# Editing a minibinder against an Algoriphagus chaperonin

Target, an Algoriphagus chaperonin or possibly one domain of it: MITQIEMLAHFLPLLETSGKRYKKKSMVRAKKAQAGLVVVTKTSDGDETKNTAETGDWLVENQTSTNELYLVKAETFKKKYSLVQSLEQGWGCYQPKGEISGLIVGKDHLEAFGATSVMEFQAPWKDTMIVKPGDMLVVPPEKDEIYRIAIKEFGETYVEI

Starting binder, 76 residues: GVKVKIVLNSENYRVTIILKDNQVSLLLREKHPPGEGSLEEIYKLMEKASKIAKKIAKEYEKETGKKVKIIAERLN

A model of the two together, with the target as the first chain:
């Protein structure tokens, strides 16, 4: 089993020379929530949760195929989002601030570990994860974990900086 | 088709456990990009999910005699 340490040792130099930086491409709509507002979040796989807004919470709407609604604490919202454009009725359009580094996996990367078409490695949380040629390997700015995102889901979420 | 589907949630993450085609998949998703979640939150959630997945895999192998692989994926 290829460990997180082994994966990072091999791929961090490659990310520095051949990797690219990415940010979330979707903006969100958001506004300060009225305390007591009940927010029902319906996930893309059909699950439903309910949360009640507290003073200082923000109501956030993802601009994705599901347009999920959820609540974010004021301190977190300030740290993670930047206002791009004011909208009507107290809404604003906000850009998520986070960045990641990514590398599209080639066959040559897998051959370094003796693999040809599918490679297993240990996920940050210890389970087995697989990576194939064409997948995206990503590293957060802290460079303390590496994981795989399928190229389709990556393209729906991220844009190159 | 899908024989088992279980969803677990934490504050910033969701994992879906699916038994299909002799494989148990652990599908991890950050709920609200860019979530405020951490590696610690993921570890706690996935530890719980992995215990359930191992139980599912063990029962399926006992009932069917087929080998089952447990594979994790991160969706975002």
């Amino acid at each position: 089993m290829i460990t997180q340490i082994e994966m990072l040792a091999h791929f961090l130099p490659l990310l520095e020379t051949s990797g690219k930086r990415y940010k979330k491409k979707s903006m969100v709509r958001a506004k300060k929530a009225q305390a007591g507002l009940v927010v029902v979040t319906k996930t893309s796989d059909g699950d439903e949760t309910k949360n009640t807004a507290e003073t200082g919470d923000w109501l956030v709407e993802n601009q994705t195929s599901t347009n999920e609604l959820y609540l974010v604490k004021a301190e977190t919202f300030k740290k993670k989002y930047s206002l791009v454009q004011s909208l009507e009725q107290g809404w604003g359009c906000y850009q998520p601030k986070g960045e990641i580094s990514g590398l599209i996996v080639g066959k040559d990367h897998l051959e370094a570990f003796g693999a040809t078409s599918v490679m297993e490695f240990q996920a940050p949380w210890k389970d087995t994860m697989i990576v194939k040629p064409g997948d995206m390997l990503v590293v957060p700015p802290e460079k303390d974990e590496i994981y795989r995102i399928a190229i389709k889901e990556f393209g729906e979420t991220y844009v190159e900086i | 088709g899908v024989k088992v589907k279980i969803v677990l949630n934490s504050e910033n993450y969701r994992v879906t456990i699916i038994l299909k085609d002799n494989q148990v998949s652990l599908l991890l998703r950050e709920k609200h990009p860019p979530g405020e979640g951490s590696l610690e939150e993921i570890y706690k959630l996935m530890e719980k999910a992995s215990k359930i997945a191992k139980k599912i895999a063990k029962e399926y192998e006992k009932e069917t005699g087929k080998k089952v692989k447990i594979i994790a994926e991160r969706l975002n």

The site has two main regions. The binder's loop at residues 32–36 lies near target Tyr70, Tyr81 and Pro96, while its first helix and strands 3 and 4 meet the target stretch from Pro124 to Ile130 and nearby Tyr147 and Arg148. All structures and binding effects described here are computed predictions, not measurements. Each step edits the template, meaning the best binder so far, and is compared with it.

## The loop, the C terminus and helix 1

Step 1, H32E, replaces a loop histidine that rests against target Tyr70. The design ranks better and becomes the template. Glu32 forms a backbone hydrogen bond to Tyr70, and binder Pro33 shifts its contact from target Lys24 to that tyrosine. The benefit may come from a resettled loop more than from the new charge.

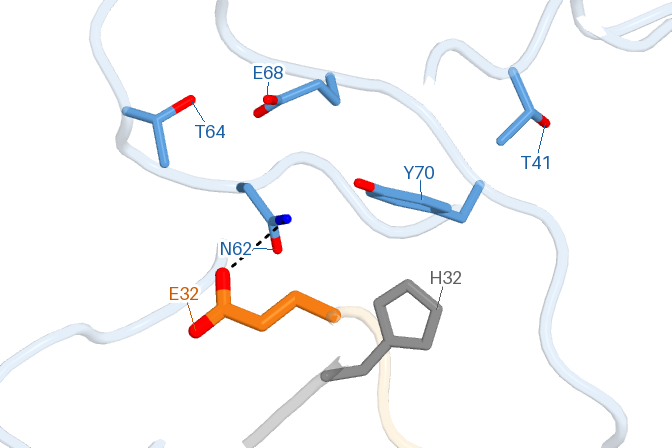
H32E near target Asn62, Glu68 and Tyr70, with the old side chain in gray, the new one in orange and target residues in blue. These views use one predicted model apiece and draw its polar contacts as dashes; only those that persist from model to model count as bonds in the text.

In step 2, N76R changes the binder's C-terminal residue, which makes a backbone hydrogen bond to target Tyr158. The result is a predicted loss. Arg76 only grazes target Thr157, and the bond is gone, although binder Arg14 gains a salt bridge to target Asp47. The long side chain probably fits this terminal position poorly.

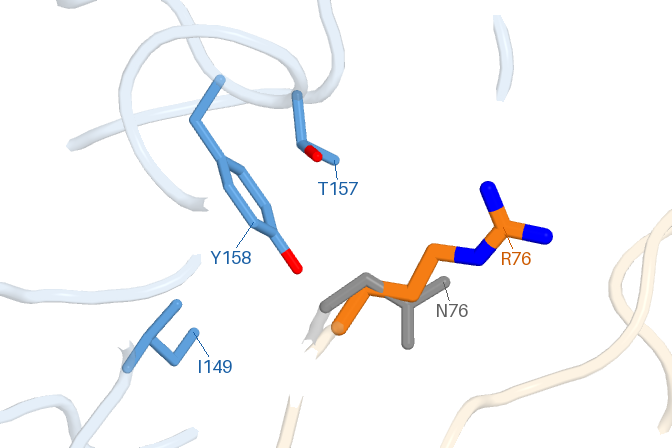
N76R with target Ile149, Thr157 and Tyr158.

Step 3 makes M46Y in helix 1, where the methionine lies against target Trp125. This design ranks far worse. No reliable bound arrangement emerges, so there are no contacts to interpret. A flexible methionine can mold itself to a tryptophan ring, whereas a rigid, bulkier tyrosine may not fit.

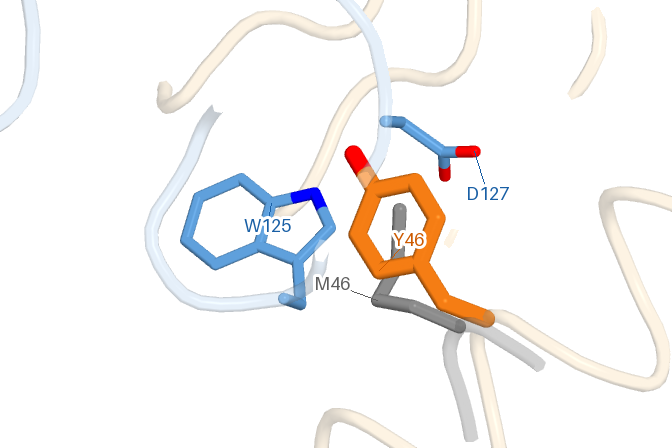
M46Y beside target Trp125 and Asp127.

P33D, in step 4, alters the loop proline that touches target Tyr70. The ranking is essentially unchanged, and the template stays. Asp33 keeps the tyrosine contact, while binder Glu32 comes close to the like-charged target Glu68. The proline ring does not appear essential to this contact.

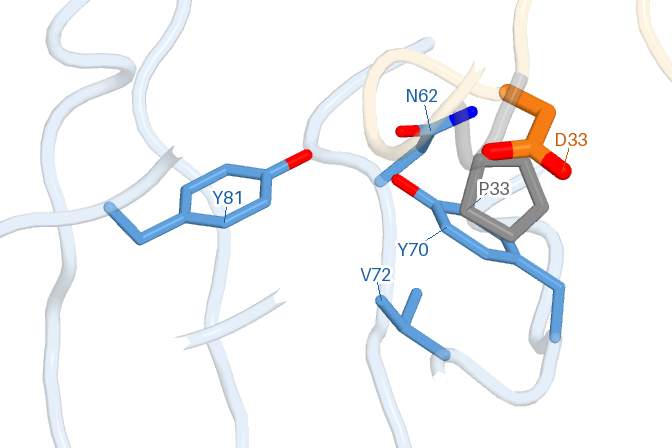
P33D among target Asn62, Tyr70, Val72 and Tyr81.

## Strand 4 and its surroundings

Step 5 introduces A72T in strand 4. The alanine touches target Trp125 and shares a backbone-to-backbone hydrogen bond with target Thr128. The edit gives a predicted gain and is carried forward. Thr72 retains both interactions, adds a hydrogen bond to Trp125 and reaches target Asp127 and Met129. Threonine favors strands and offers both a hydroxyl and a methyl group, which likely suits this partly polar surface.

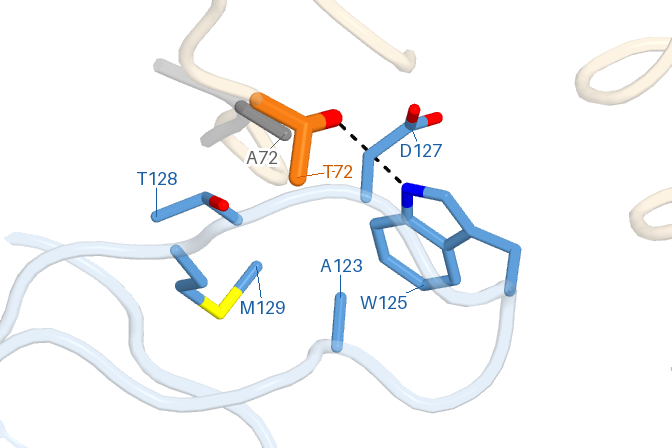
A72T with target Trp125, Asp127, Thr128 and Met129.

At the adjacent position, step 6 applies E73V to a glutamate that forms a salt bridge with target Arg148. The design ranks worse. Val73 makes only marginal contact with target Met129 and Arg148, and binder Leu26 loses a contact it has in the template with target Asp127. A short hydrocarbon side chain apparently cannot make up for the charge pair.

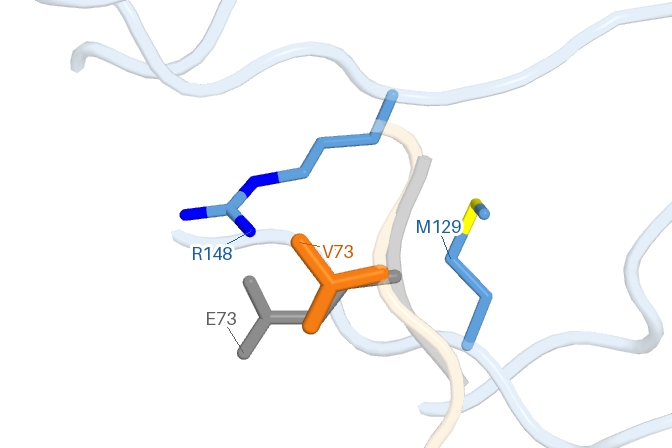
E73V beside target Met129 and Arg148.

Step 7 is R74H, at a strand 4 arginine that lies against target Trp125 and Tyr147. A predicted loss follows. His74 touches the same two rings, so the contacts alone do not explain it. Arginine's reach and positive charge, which interacts favorably with aromatic faces, may be what histidine lacks.

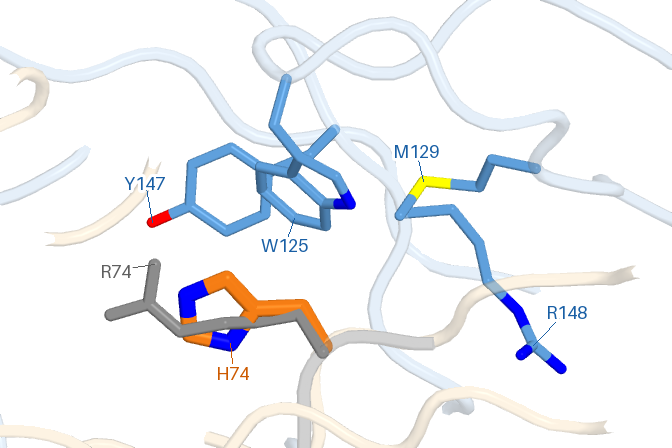
R74H with target Trp125, Met129, Tyr147 and Arg148.

Step 8 combines P33L+E73M, changing the loop proline on target Tyr70 and the glutamate paired with target Arg148. The pair ranks worse. Leu33 preserves the Tyr70 contact, but Met73 merely brushes target Met129 and Arg148. The missing salt bridge is the likelier cause, given step 6, although neither edit is tested alone.

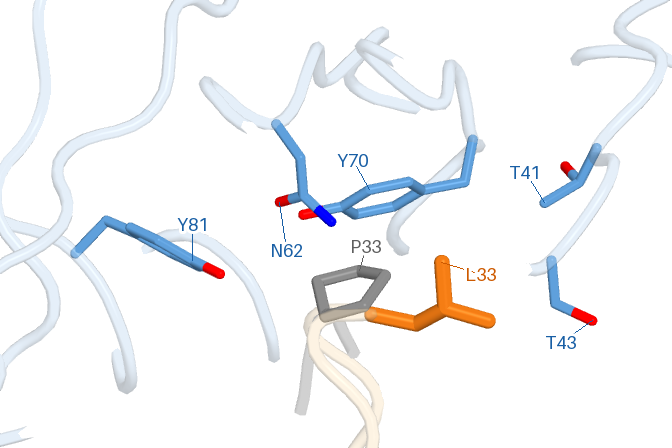
P33L near target Asn62, Tyr70 and Tyr81.

## The Trp125 surface and the loop tip

In step 9, L28E replaces a strand 3 leucine in contact with target Trp125. The predicted loss is large. The model finds no dependable placement for the binder. Burying a carboxylate against the tryptophan would carry a high desolvation cost, and it could also disturb the binder's own packing.

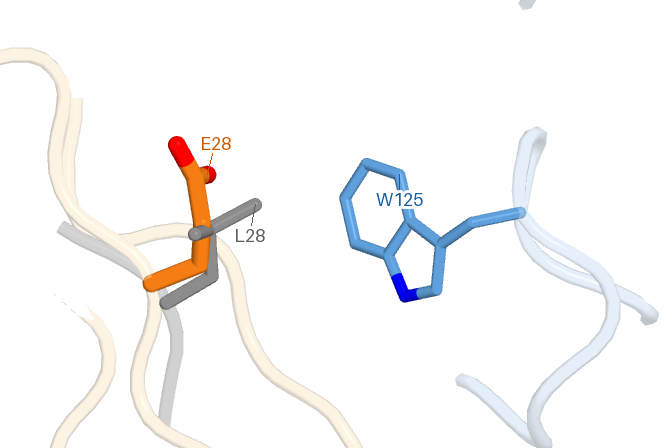
L28E beside target Trp125.

Step 10 changes two loop residues with G35L+E36G. In the template, Gly35 makes a backbone hydrogen bond to target Lys80, and Glu36 forms a salt bridge with target Lys79. The design ranks better, and both edits enter the template.

Both old interactions disappear. Leu35 lightly touches target Tyr70, Val72, Thr76, Lys80 and Tyr81, while Gly36 just reaches Lys80. Binder Pro33 gains contact with target Asn62, and binder Pro34 gains a backbone hydrogen bond to Tyr81. Leucine may cover a largely nonpolar patch while glycine lets the loop adjust, but their contributions cannot be separated.

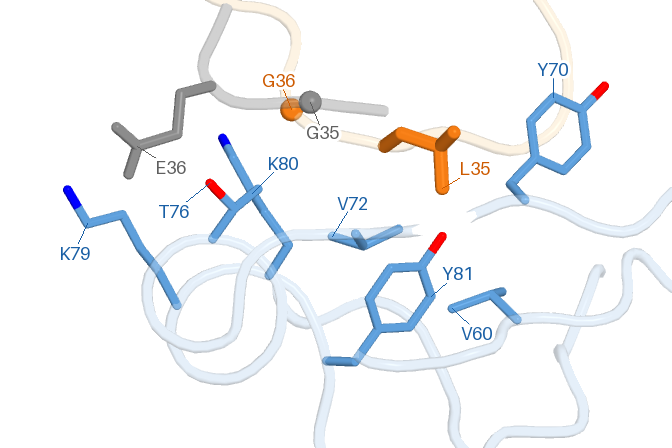
G35L+E36G with target Tyr70, Val72, Thr76, Lys79, Lys80 and Tyr81.

Step 11, R74Q, returns to the strand 4 arginine, which now contacts target Ile149 as well as Trp125 and Tyr147. The outcome is a predicted loss. Gln74 keeps the two aromatic contacts but does not reach Ile149. Glutamine and histidine are both shorter than arginine and lack its stable positive charge, so either property could account for both results.

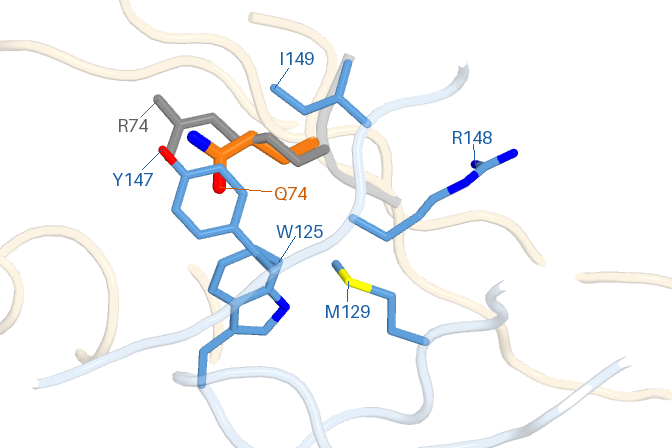
R74Q with target Trp125, Tyr147, Arg148 and Ile149.

## Polar contacts from Glu120 to Met129

Step 12 makes S50Y+K69N. Ser50, in helix 1, hydrogen-bonds to target Asp127, and Lys69, in strand 4, forms a salt bridge with target Glu120. Together the edits rank far worse. Tyr50 has only slight contact with Asp127, Asn69 has no persistent partner, and binder Leu26 also loses Asp127. Tyrosine may be too large for the serine's place, but this step cannot apportion the loss.

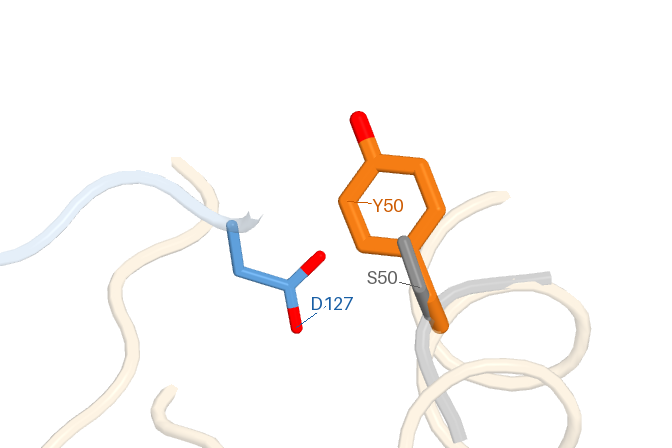
S50Y beside target Asp127.

In step 13, E32H+T72A restores two starting residues. Glu32 has a backbone hydrogen bond to target Tyr70, while Thr72 bonds to target Trp125 and Thr128 and touches Asp127 and Met129. The design ranks worse. His32 simply leans on Tyr70, and Ala72 keeps only the Trp125 packing and the backbone bond to Thr128. Binder Leu26 loses Asp127, and binder Arg74 loses Trp125. The result agrees with steps 1 and 5, without showing which reversal matters more.

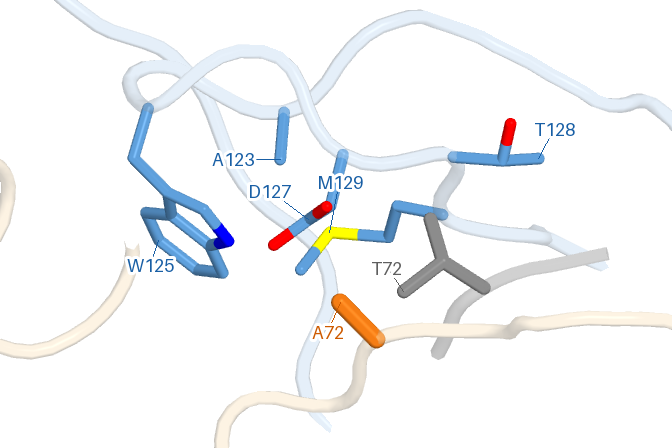
T72A with target Trp125, Asp127, Thr128 and Met129.

Step 14 applies K69Y to the lysine paired with target Glu120. There is no clear predicted change, and the edit is not kept. Tyr69 finds no lasting contact, while binder Pro33 picks up target Val28. The salt bridge thus seems dispensable, which points to S50Y as the likelier problem in step 12, though asparagine at position 69 is not tested alone.

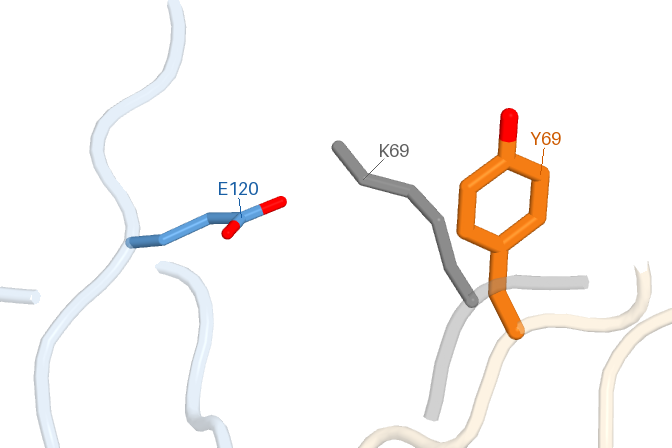
K69Y beside target Glu120.

I42A+T72E, in step 15, changes a helix 1 isoleucine resting on target Trp125 and the threonine that engages target Trp125, Asp127, Thr128 and Met129. The combination gives a predicted loss. Ala42 scarcely reaches the tryptophan. Glu72 keeps the backbone bond and touches target Ala123, Trp125 and Asp127, but it loses the hydrogen bond to Trp125 and places a negative charge beside Asp127. Binder Ile70 gains contact with that aspartate as Leu26 loses it. Reduced packing and charge repulsion are both plausible causes.

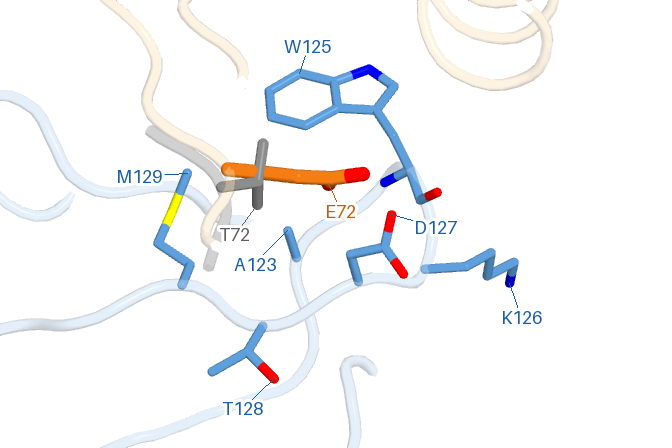
T72E with target Ala123, Trp125, Asp127, Thr128 and Met129.

## The Tyr81 patch and the C terminus

Step 16 introduces P34V in the loop, where the proline touches target Pro96 and makes a backbone hydrogen bond to target Tyr81. This design ranks better and becomes the template. Val34 keeps both interactions and also nestles against target Lys80 and Tyr81. Its branched side chain probably fills the space between the two rings and the lysine's hydrocarbon stem more fully.

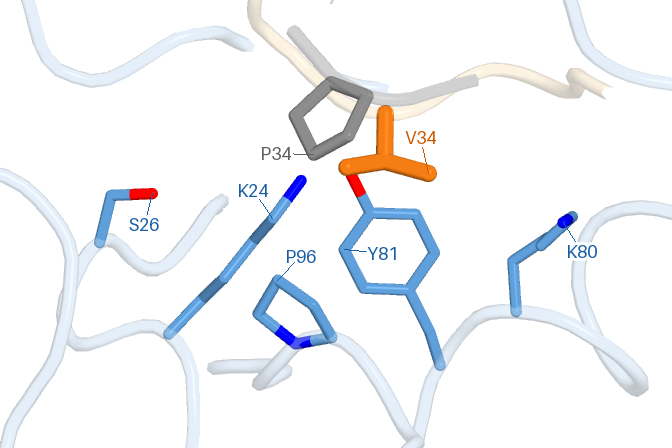
P34V among target Lys80, Tyr81 and Pro96.

Step 17 makes V34A+N76S. Val34 contacts target Lys80, Tyr81 and Pro96, and the terminal Asn76 touches target Thr157 and makes a backbone hydrogen bond to Tyr158. A large predicted loss results. Ala34 holds no stable contact, and Ser76 keeps only the backbone bond. Binder Leu75 gains contact with target Glu153, but binder Leu26, Arg29 and Arg74 lose their interactions with target Asp127, Glu153 and Ile149, respectively. Trimming both side chains may loosen two separate parts of the interface, and neither edit can be singled out.

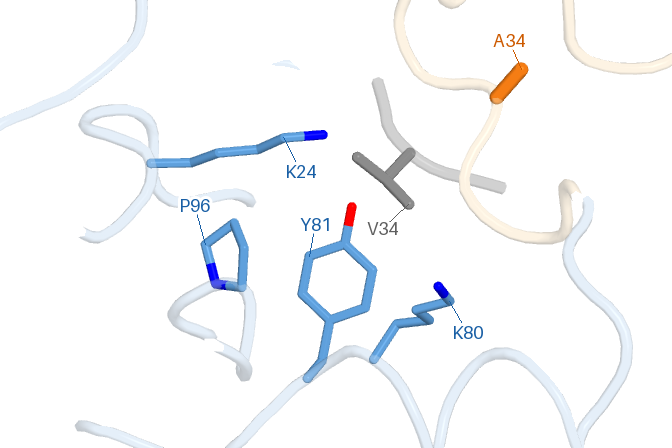
V34A among target Lys80, Tyr81 and Pro96.

## The resulting interface

The best design is the template from step 16, carrying H32E+P34V+G35L+E36G+A72T. It ranks far better than the starting binder, and its interface is predicted with confidence.

Final binder: GVKVKIVLNSENYRVTIILKDNQVSLLLREKEPVLGGSLEEIYKLMEKASKIAKKIAKEYEKETGKKVKIITERLN

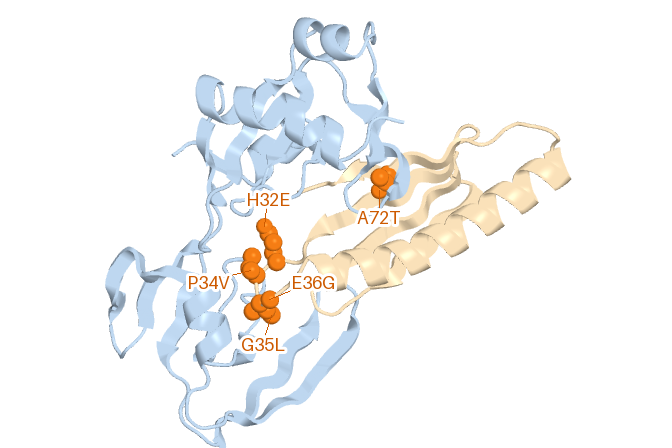
The whole final complex, with the target in pale blue, the binder in pale orange and side chains that differ from the start as orange spheres.

The predictions favor a binder that closely surrounds target Trp125. Binder Leu28 and Met46 supply nonpolar contact, joined by Tyr43, whose position is never varied. Along strand 4, the preference is for a small hydroxyl-bearing threonine at 72, a glutamate at 73 facing target Arg148, and a long, cationic arginine at 74 against target Trp125, Tyr147 and Ile149. A small serine at 50 likely suits target Asp127, and asparagine at 76 is preferred to arginine.

In the loop, the predictions favor a branched nonpolar valine at 34 against target Lys80, Tyr81 and Pro96, the Leu35 and Gly36 pair beside it, and glutamate over histidine at 32. Position 33 tolerates aspartate and position 69 tolerates tyrosine.

The predictions argue most strongly against an acid at 28 and a bulky ring at 46, and also against a nonpolar residue at 73 or a shorter, neutral one at 74. On the weaker evidence of paired edits, they discourage a large residue at 50, an acid at 72 next to target Asp127, and smaller side chains at 34, 42 and 76.